# Nanobody substitutions against UPF0235 protein DDZ37_03685

The surface covered by the starting nanobody lay mainly along a helical stretch of UPF0235 protein DDZ37_03685, from Spirochaetota, and reached a second helix and a nearby strand. It mixed exposed aromatic rings with acidic and basic side chains. All structures and binding effects described here were computed, and none was measured.

Target sequence: MKRSSSQCWVERGTAIVRDDLDAKLRYLGPALRQEKEGTVLAVTVLPHASQNVVAGFRNGRLLVKVSTAPEKGKANEAVLELVAEFLGIAPSALRLLRGQTSRNKFILLQRIG

Starting nanobody: EVQLVESGGGQVETGGSLRLSCQASGSSLSLYDVAWFRQRPGKEREFVATIYASGGDTTYGSSVKGRFTISRDNAKSTVYLQMNSLKPEDTAVYYCYAPTLRGSSWGQGTQVTVSS

Here is the predicted structure of the unmutated complex.
């Protein structure tokens, strides 16, 4: 598969996680907003899924499926952990700003990097 | 895990057109958002375009908007990048990209060279 010639790809070393985060943030662009608190990710949560997954976009928002109801506070932790896992960052780098009891949630990306 | 392979790169004159293909295997393309990134010599990778799996929405980098069109054909497990009105500054290695839950899949890249 990979050739050993000088036409090789740019190598991805130990900084892949940081490069992957940057790529994912650019891919997430339509769901990101700049607010006074910082960068905010707009999320729509679909409840009662068989498992927790990041499922793409709908209407300019990141679509997230979780196994618990989003209107109960228990789902908020699952959403934050799933988004953190997707971005490859600690859950403590995320804070739920709005939508604690709503399917439509807004998540602050706290000075990650 | 999805694997991505780019093709369709080559040399073309300024003002010309090329269509890049990104073939997916190992998993269903219909489950993935797919983007193109490019890397010009000596530069950081830059975003080119994304096509989202849900709804088919697209986004473009400002330097290519109006000239490039991203599309997908799930039956062929392929994402395309139609590049029109090419300029020398479009010369780069073009990479196909699919974010996954715990990482990302990147293609190996295809070289596009736009001559004056």
């Amino acid at each position: 598969m990979k050739r050993s010639s000088s036409q090789c790809w740019v190598e991805r070393g130990t900084a892949i996680v940081r490069d992957d985060l940057d790529a994912k943030l650019r891919y997430l662009g339509p769901a990101l907003r700049q607010e006074k608190e910082g960068t905010v990710l707009a999320v729509t949560v679909l409840p009662h899924a068989s498992q927790n997954v990041v499922a793409g976009f709908r209407n300019g928002r990141l679509l997230v499926k979780v196994s618990t109801a989003p209107e109960k506070g228990k789902a908020n932790e699952a959403v934050l952990e799933l988004v953190a896992e997707f971005l490859g960052i600690a859950p403590s780098a995320l804070r739920l700003l709005r939508g604690q009891t709503s399917r439509n949630k807004f998540i602050l990306l706290q000075r990650i990097g | 895990e999805v694997q991505l392979v780019e093709s369709g790169g080559g040399q073309v004159e300024t003002g010309g057109s090329l269509r890049l293909s990104c073939q997916a295997s190992g998993s269903s393309l219909s489950l993935y958002d797919v983007a193109w990134f490019r890397q010009r010599p000596g530069k950081e990778r830059e975003f080119v375009a994304t096509i989202y799996a849900s709804g088919g929405d697209t986004t473009y980098g400002s330097s290519v908007k109006g000239r490039f069109t991203i599309s997908r054909d799930n039956a062929k497990s392929t994402v395309y990048l139609q590049m029109n009105s090419l300029k020398p500054e479009d010369t780069a290695v073009y990479y196909c990209y699919a974010p996954t839950l715990r990482g990302s899949s990147w293609g190996q890249g295809t070289q596009v060279t736009v001559s004056s």

Numbering runs sequentially along each chain, without an antibody scheme. Every substitution was in the nanobody, and each candidate was built on and compared with the running best, initially the starting design.

## Y97E/L101Y

In CDR3, Y97 rested on target A23, and L101 on target E85 and F86. By the model, this candidate was far less likely to bind. It had no reliable pose, so contacts could not explain the result, though putting a charge against a nonpolar alanine may have been costly.

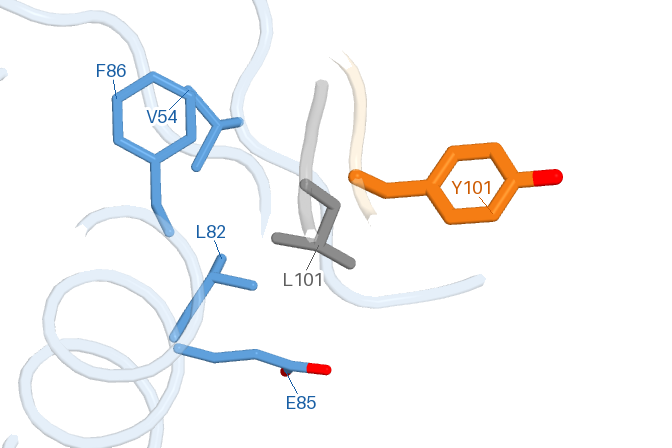
L101Y, overlaid on the earlier pose near target L82, E85 and F86, with the old side chain gray, the new one orange and target residues blue. The close-ups each come from a single predicted structure, whose polar contacts are dashed; the discussion ignores those that don't recur across predictions.

## S54D/T59W

In CDR2, S54 only grazed target A55 and F57, while T59 lay against target P30. The pair was predicted to boost binding greatly and became the running best. D54 met target R58, and W59 covered target G29 and P30. An acid suits an arginine neighbor, and a broad ring suits a flat glycine-proline surface, so either could have helped.

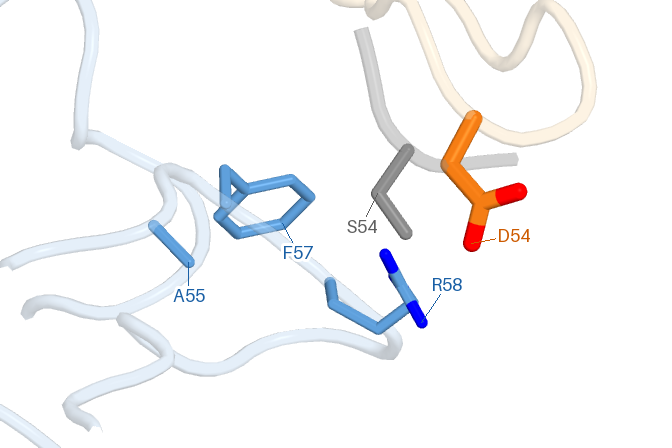
S54D beside target A55, F57 and R58.

## Y52I/T100W/L101M/S104Y

Y52 in CDR2 touched target Y27 and F57 and hydrogen-bonded to the Y27 backbone. In CDR3, T100's backbone bonded to target K24, L101 now touched target V54, and S104 bonded to target D20.

The model made this candidate much less likely to bind. W100 reached target Y27, V54 and F86, among others, but the pose shifted, I52 kept only target F57, and M101 and Y104 found no lasting partner. The new packing apparently could not repay the lost polar contacts, including R102's salt bridge to target E85.

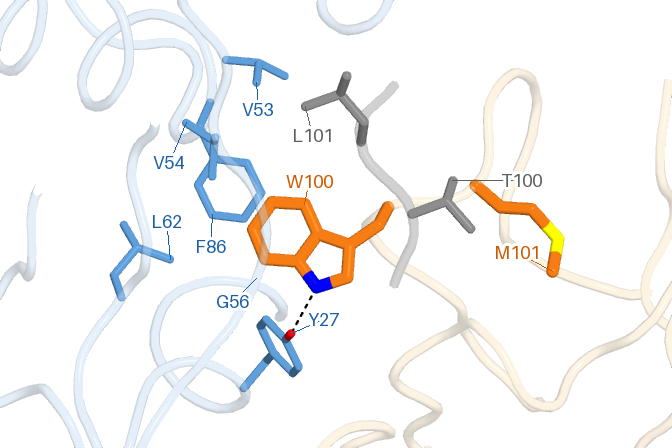
T100W/L101M near target Y27, V54 and F86.

## Y97N/S104T

Y97 covered target A23, and S104 hydrogen-bonded to target D20. Changing both was predicted to diminish binding sharply, and no dependable pose emerged. Threonine retains a hydroxyl, so suspicion fell more on the lost ring, although neither substitution was tested alone.

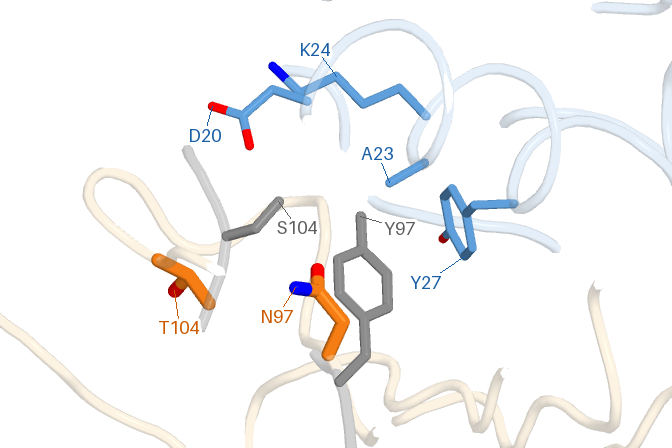
Y97N/S104T near target D20, A23 and Y27.

## Y52D/R102Y

Y52 contacted target Y27 and F57, while R102 in CDR3 formed a salt bridge with target E85. Predicted binding was about unchanged, and the running best stayed. In a shifted pose, D52 paired with target R58 and W59 gained contacts with target R26 and Y27. Y102 scarcely reached target E85, and CDR3 lost its bonds to target D20 and K24. Gains on one side seemed to offset losses on the other.

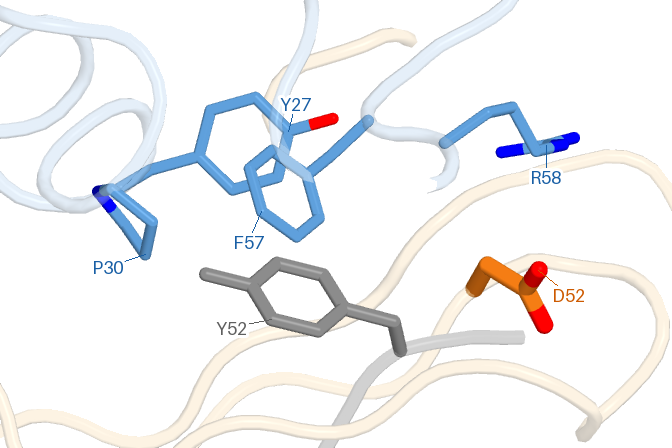
Y52D near target Y27, F57 and R58.

## D54A/W59T

D54 lay against target R58, and W59 spanned target G29 and P30. This candidate was less likely to bind, by the model. The pose moved, A54 only brushed target F57 and R58, and T59 held just target P30. This supported the value of the acid and ring together, without separating their contributions.

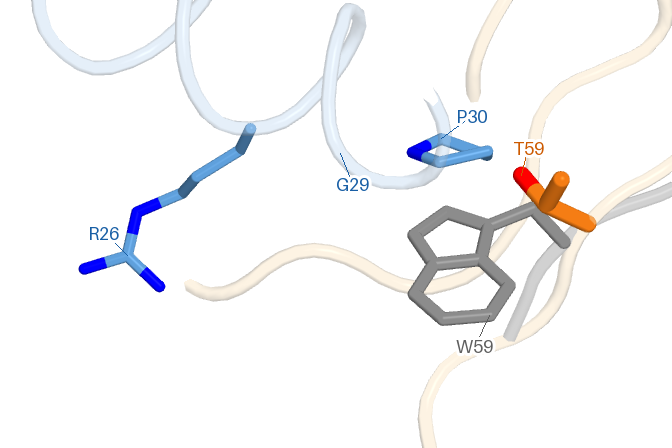
W59T beside target R26, G29 and P30.

## D33N/Y52I

D33 in CDR1 hydrogen-bonded to target Y27 and the target F57 backbone, and Y52 packed against both residues. A steep drop in binding was predicted, with no trustworthy pose. Asparagine turns one of aspartate's hydrogen-bond acceptors into a donor, which might have upset that network, but the loss of Y52's ring could also have mattered.

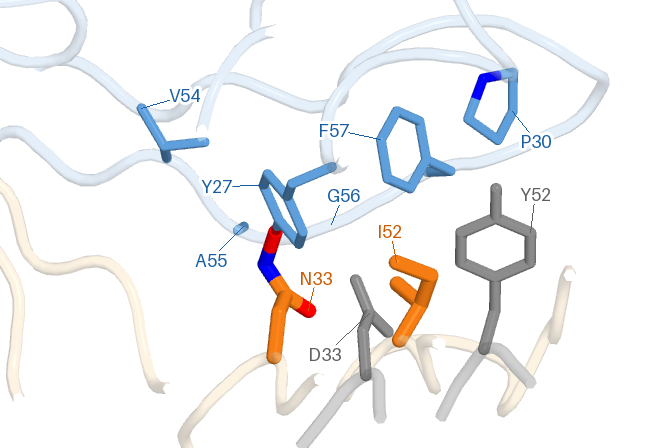
D33N/Y52I near target Y27, P30 and F57.

## D33R/G103N

D33 linked target Y27 and F57, while the backbone of G103 in CDR3 bonded to target K24. By the model, the candidate was far less likely to bind, and its placement was uncertain. Arginine reversed the charge and added bulk, while asparagine may have restricted a backbone shape that glycine allowed.

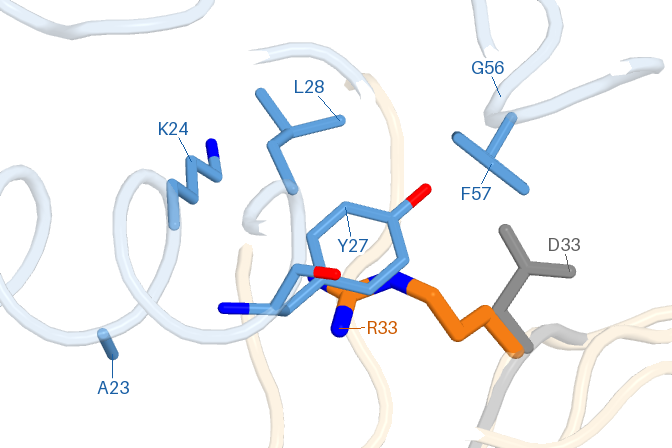
D33R, overlaid on the earlier pose near target Y27, G56 and F57.

## T50R/S104F

T50 in CDR2 lightly touched target Y27, and S104 bonded to target D20. These substitutions were predicted to diminish binding severely. The model settled on no convincing pose. Both replaced small hydroxyl side chains with large ones, so crowding was plausible, and phenylalanine could not supply serine's hydrogen bond.

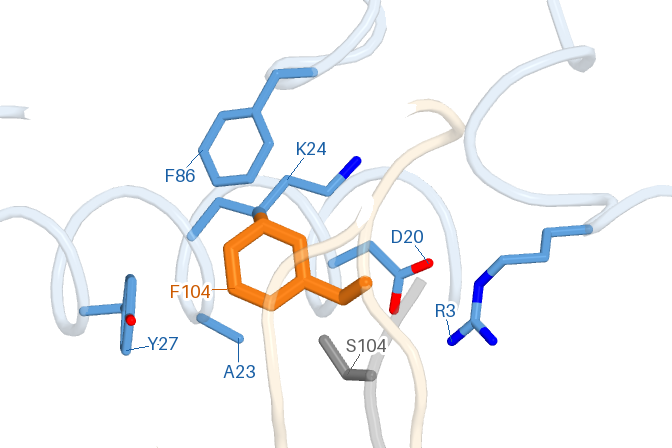
S104F near target D20, A23 and K24.

## T50R/W59F

T50 skimmed target Y27, while W59 covered target G29 and P30. The model judged this candidate much less likely to bind. R50 leaned on target Y27, but the pose shifted and F59 had no stable contact. Framework F37 also lost target R26, and S104 lost target D20. Arginine may have wedged the surfaces apart, although the smaller ring could share the blame.

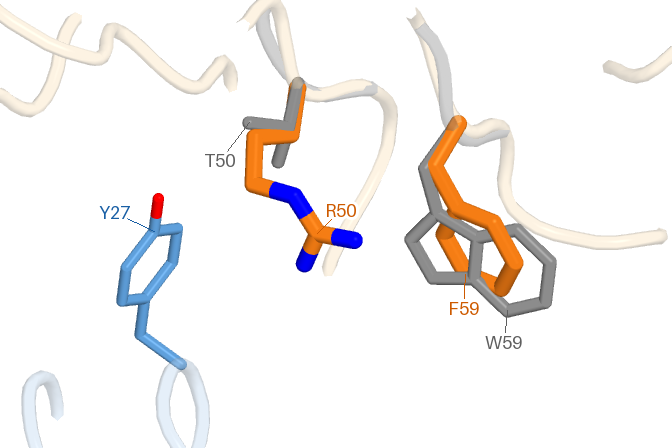
T50R/W59F near target Y27, with the old binder overlaid on the new pose.

## G56D/L101Y

G56 in CDR2 had no steady partner, and L101 touched target V54. This pair was predicted to boost binding strongly and was carried forward as the running best. In an adjusted pose, Y101 nestled among target V53, V54, L82, E85 and F86 and hydrogen-bonded to E85.

Tyrosine offered both a ring for the nonpolar patch and a hydroxyl for its acidic edge. D56 still lacked a partner, making Y101 the likelier contributor, though it was not isolated. The earlier setback with Y97E/L101Y therefore probably owed more to Y97E.

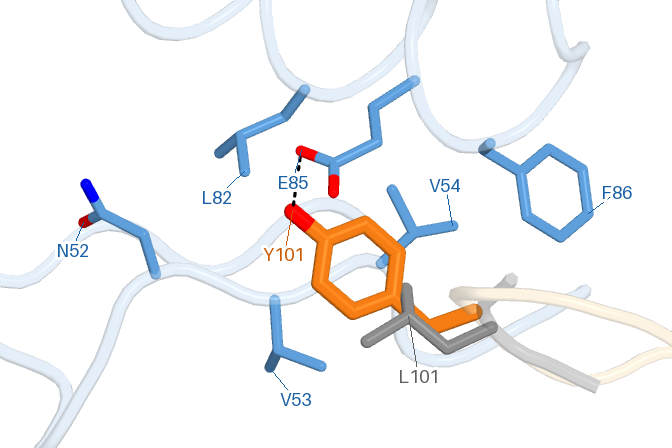
L101Y among target V53, V54, L82, E85 and F86.

## D33P/Y52E/R102K/G103L

D33 and Y52 both engaged target Y27 and F57, R102 paired with target E85, and G103 bonded to target K24. The candidate was far less likely to bind, by the model, and adopted a different pose. E52 formed a salt bridge with target R58, but P33 offered only packing, and K102 and L103 barely reached the target. One new charge pair apparently could not replace the original bonds.

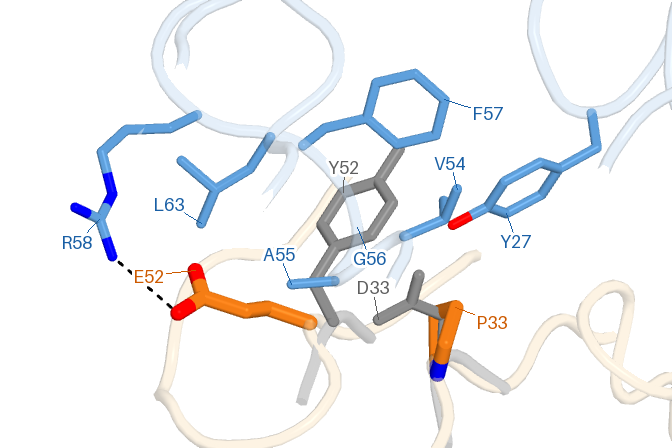
D33P/Y52E near target Y27, F57 and R58, with the old binder overlaid on the new pose.

## V34I/Y52F

V34 in CDR1 made no lasting target contact, while Y52 packed against target Y27 and F57 and bonded to the Y27 backbone. The model found this candidate about as likely to bind, so it was not kept. I34 also lacked a partner, and F52 touched target Y27, L28, P30 and F57. T50 now bonded to the target Y27 backbone, perhaps making up for the missing hydroxyl.

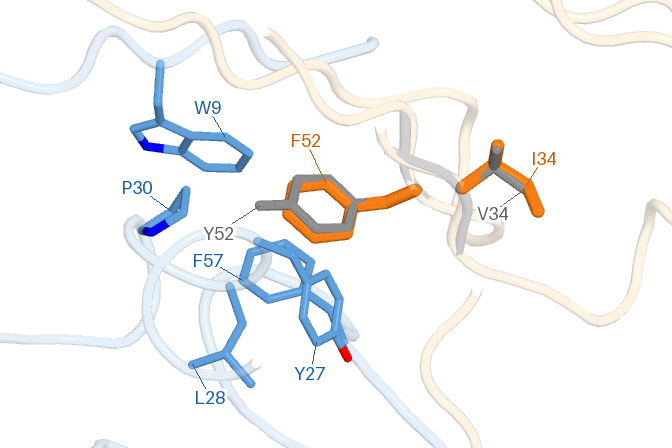
V34I/Y52F near target Y27, P30 and F57, with the old binder overlaid on the new pose.

## Y52F/D54S/T100I/R102N

Y52 met target Y27 and F57, D54 met target R58, T100 bonded to target K24, and R102 paired with target E85. Together, the substitutions were predicted to diminish binding greatly. F52 kept its packing, but the pose slid, S54 only grazed target F57, and I100 and N102 lost contact. Y101 also lost its bond to target E85. Since Y52F had just been tolerated, the other changes were likelier causes.

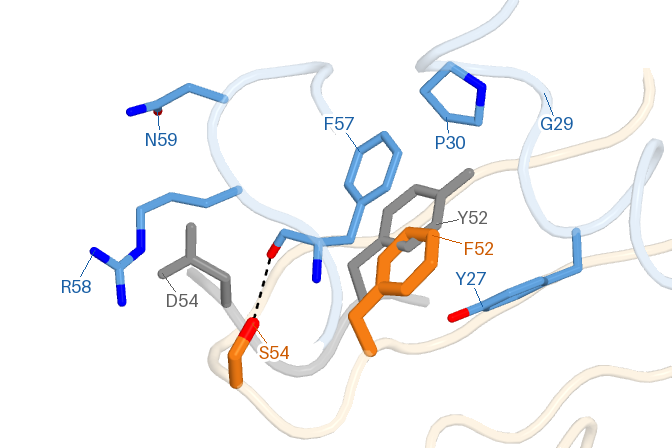
Y52F/D54S near target Y27, F57 and R58.

## D54Q/P99A/Y101R/R102K

D54 touched target R58, and P99 in CDR3 rested on target K24 and Y27. Y101 filled the patch around target V54 and L82, and R102 paired with target E85. By the model, binding became much less likely. The pose moved, Q54 and K102 had no stable partners, A99 kept only target Y27, and R101 brushed target V53 and F86. Positive charge alone evidently did not secure the E85 region.

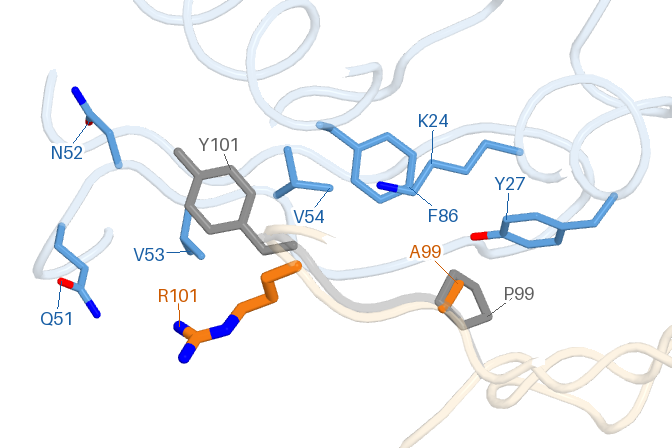
P99A/Y101R near target K24, Y27, V53 and F86.

## V34I/Y52F/D57Q/T100E

V34 and the CDR2 residue D57 had no steady partners. Y52 engaged target Y27 and F57, and T100's backbone bonded to target K24. This set was predicted to boost binding and became the running best.

Q57 reached target Q7 and W9, F52 packed against target Y27, P30 and F57, and E100 preserved the backbone bond. I34 remained out of contact, while T50 and W59 gained bonds to the target backbone. Because V34I/Y52F alone had been neutral, the gain probably involved D57Q or T100E. Neutral glutamine may suit a tryptophan neighbor better than aspartate does.

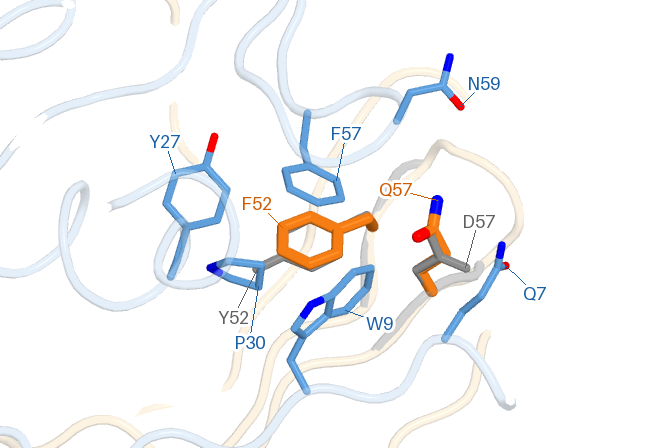
Y52F/D57Q near target Q7, W9, Y27 and F57, with the old binder overlaid on the new pose.

## D33S/G103N

D33 bonded to target Y27 and F57, and G103 to target K24. This candidate was far less likely to bind, by the model. S33 scarcely reached target Y27, and N103 only skimmed target D20. Despite some new contacts, the shifted pose cost the framework its hold on target I16, V17 and R18. Serine was probably too short to reproduce aspartate's bonds, though G103N may also have contributed.

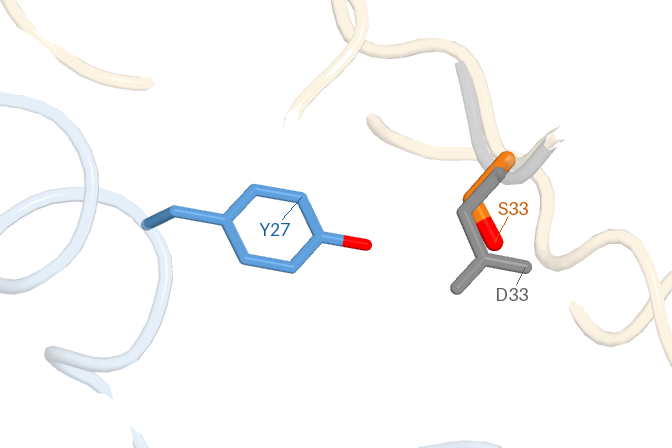
D33S near target Y27, with the old binder overlaid on the new pose.

## D54W/Y101N

D54 lay against target R58 and bonded to the target N59 backbone. Y101 touched target V54 and L82 and bonded to target E85. The pair was predicted to diminish binding heavily. The pose shifted, W54 merely grazed target F57, and N101 made no lasting contact. Bulk seemed a poor replacement for the acid, and a small amide a poor replacement for the ring.

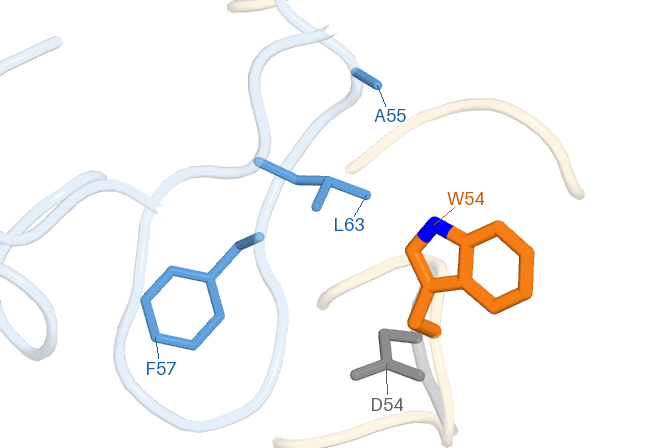
D54W near target A55, F57 and L63, with the old binder overlaid on the new pose.

## The resulting design

The overall best carried V34I/Y52F/S54D/G56D/D57Q/T59W/T100E/L101Y. By the model, it was far more likely to bind than the start, and its interface was confidently predicted. CDR2 and the framework also made backbone hydrogen bonds along the target's N-terminal segment.

Final nanobody: EVQLVESGGGQVETGGSLRLSCQASGSSLSLYDIAWFRQRPGKEREFVATIFADGDQTWYGSSVKGRFTISRDNAKSTVYLQMNSLKPEDTAVYYCYAPEYRGSSWGQGTQVTVSS

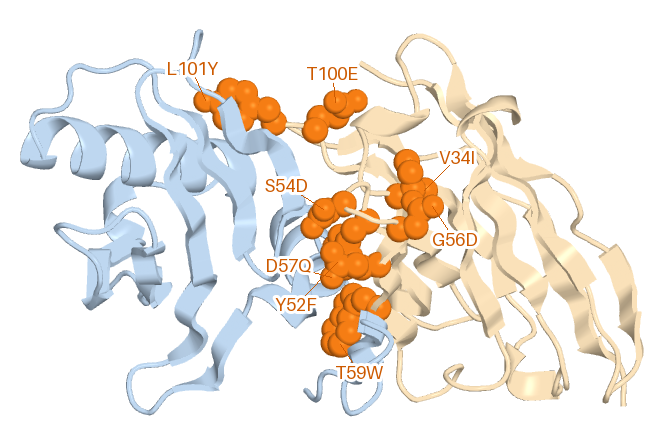
The final complex, with the target pale blue, the binder pale orange and side chains that differ from the start as orange spheres.

## What the predictions favored

The predictions favored surrounding target Y27 with nanobody D33 as a hydrogen-bond acceptor, a small T50, P99 and aromatic rings at 52 and 97. They also favored aspartate at 54 beside target R58, tryptophan at 59 over target G29 and P30, and tyrosine at 101 between target V54, L82 and E85. Neutral Q57 suited target W9, while R102, G103 and S104 supplied polar contacts to target E85, K24 and D20.

Candidates that replaced D33, Y97 or G103, enlarged positions 50 or 104, or removed the ring at 101 all fared poorly, though always with other substitutions present. The predictions thus argued against crowding small positions or trading several established bonds for one new contact, unless gains elsewhere could balance the loss.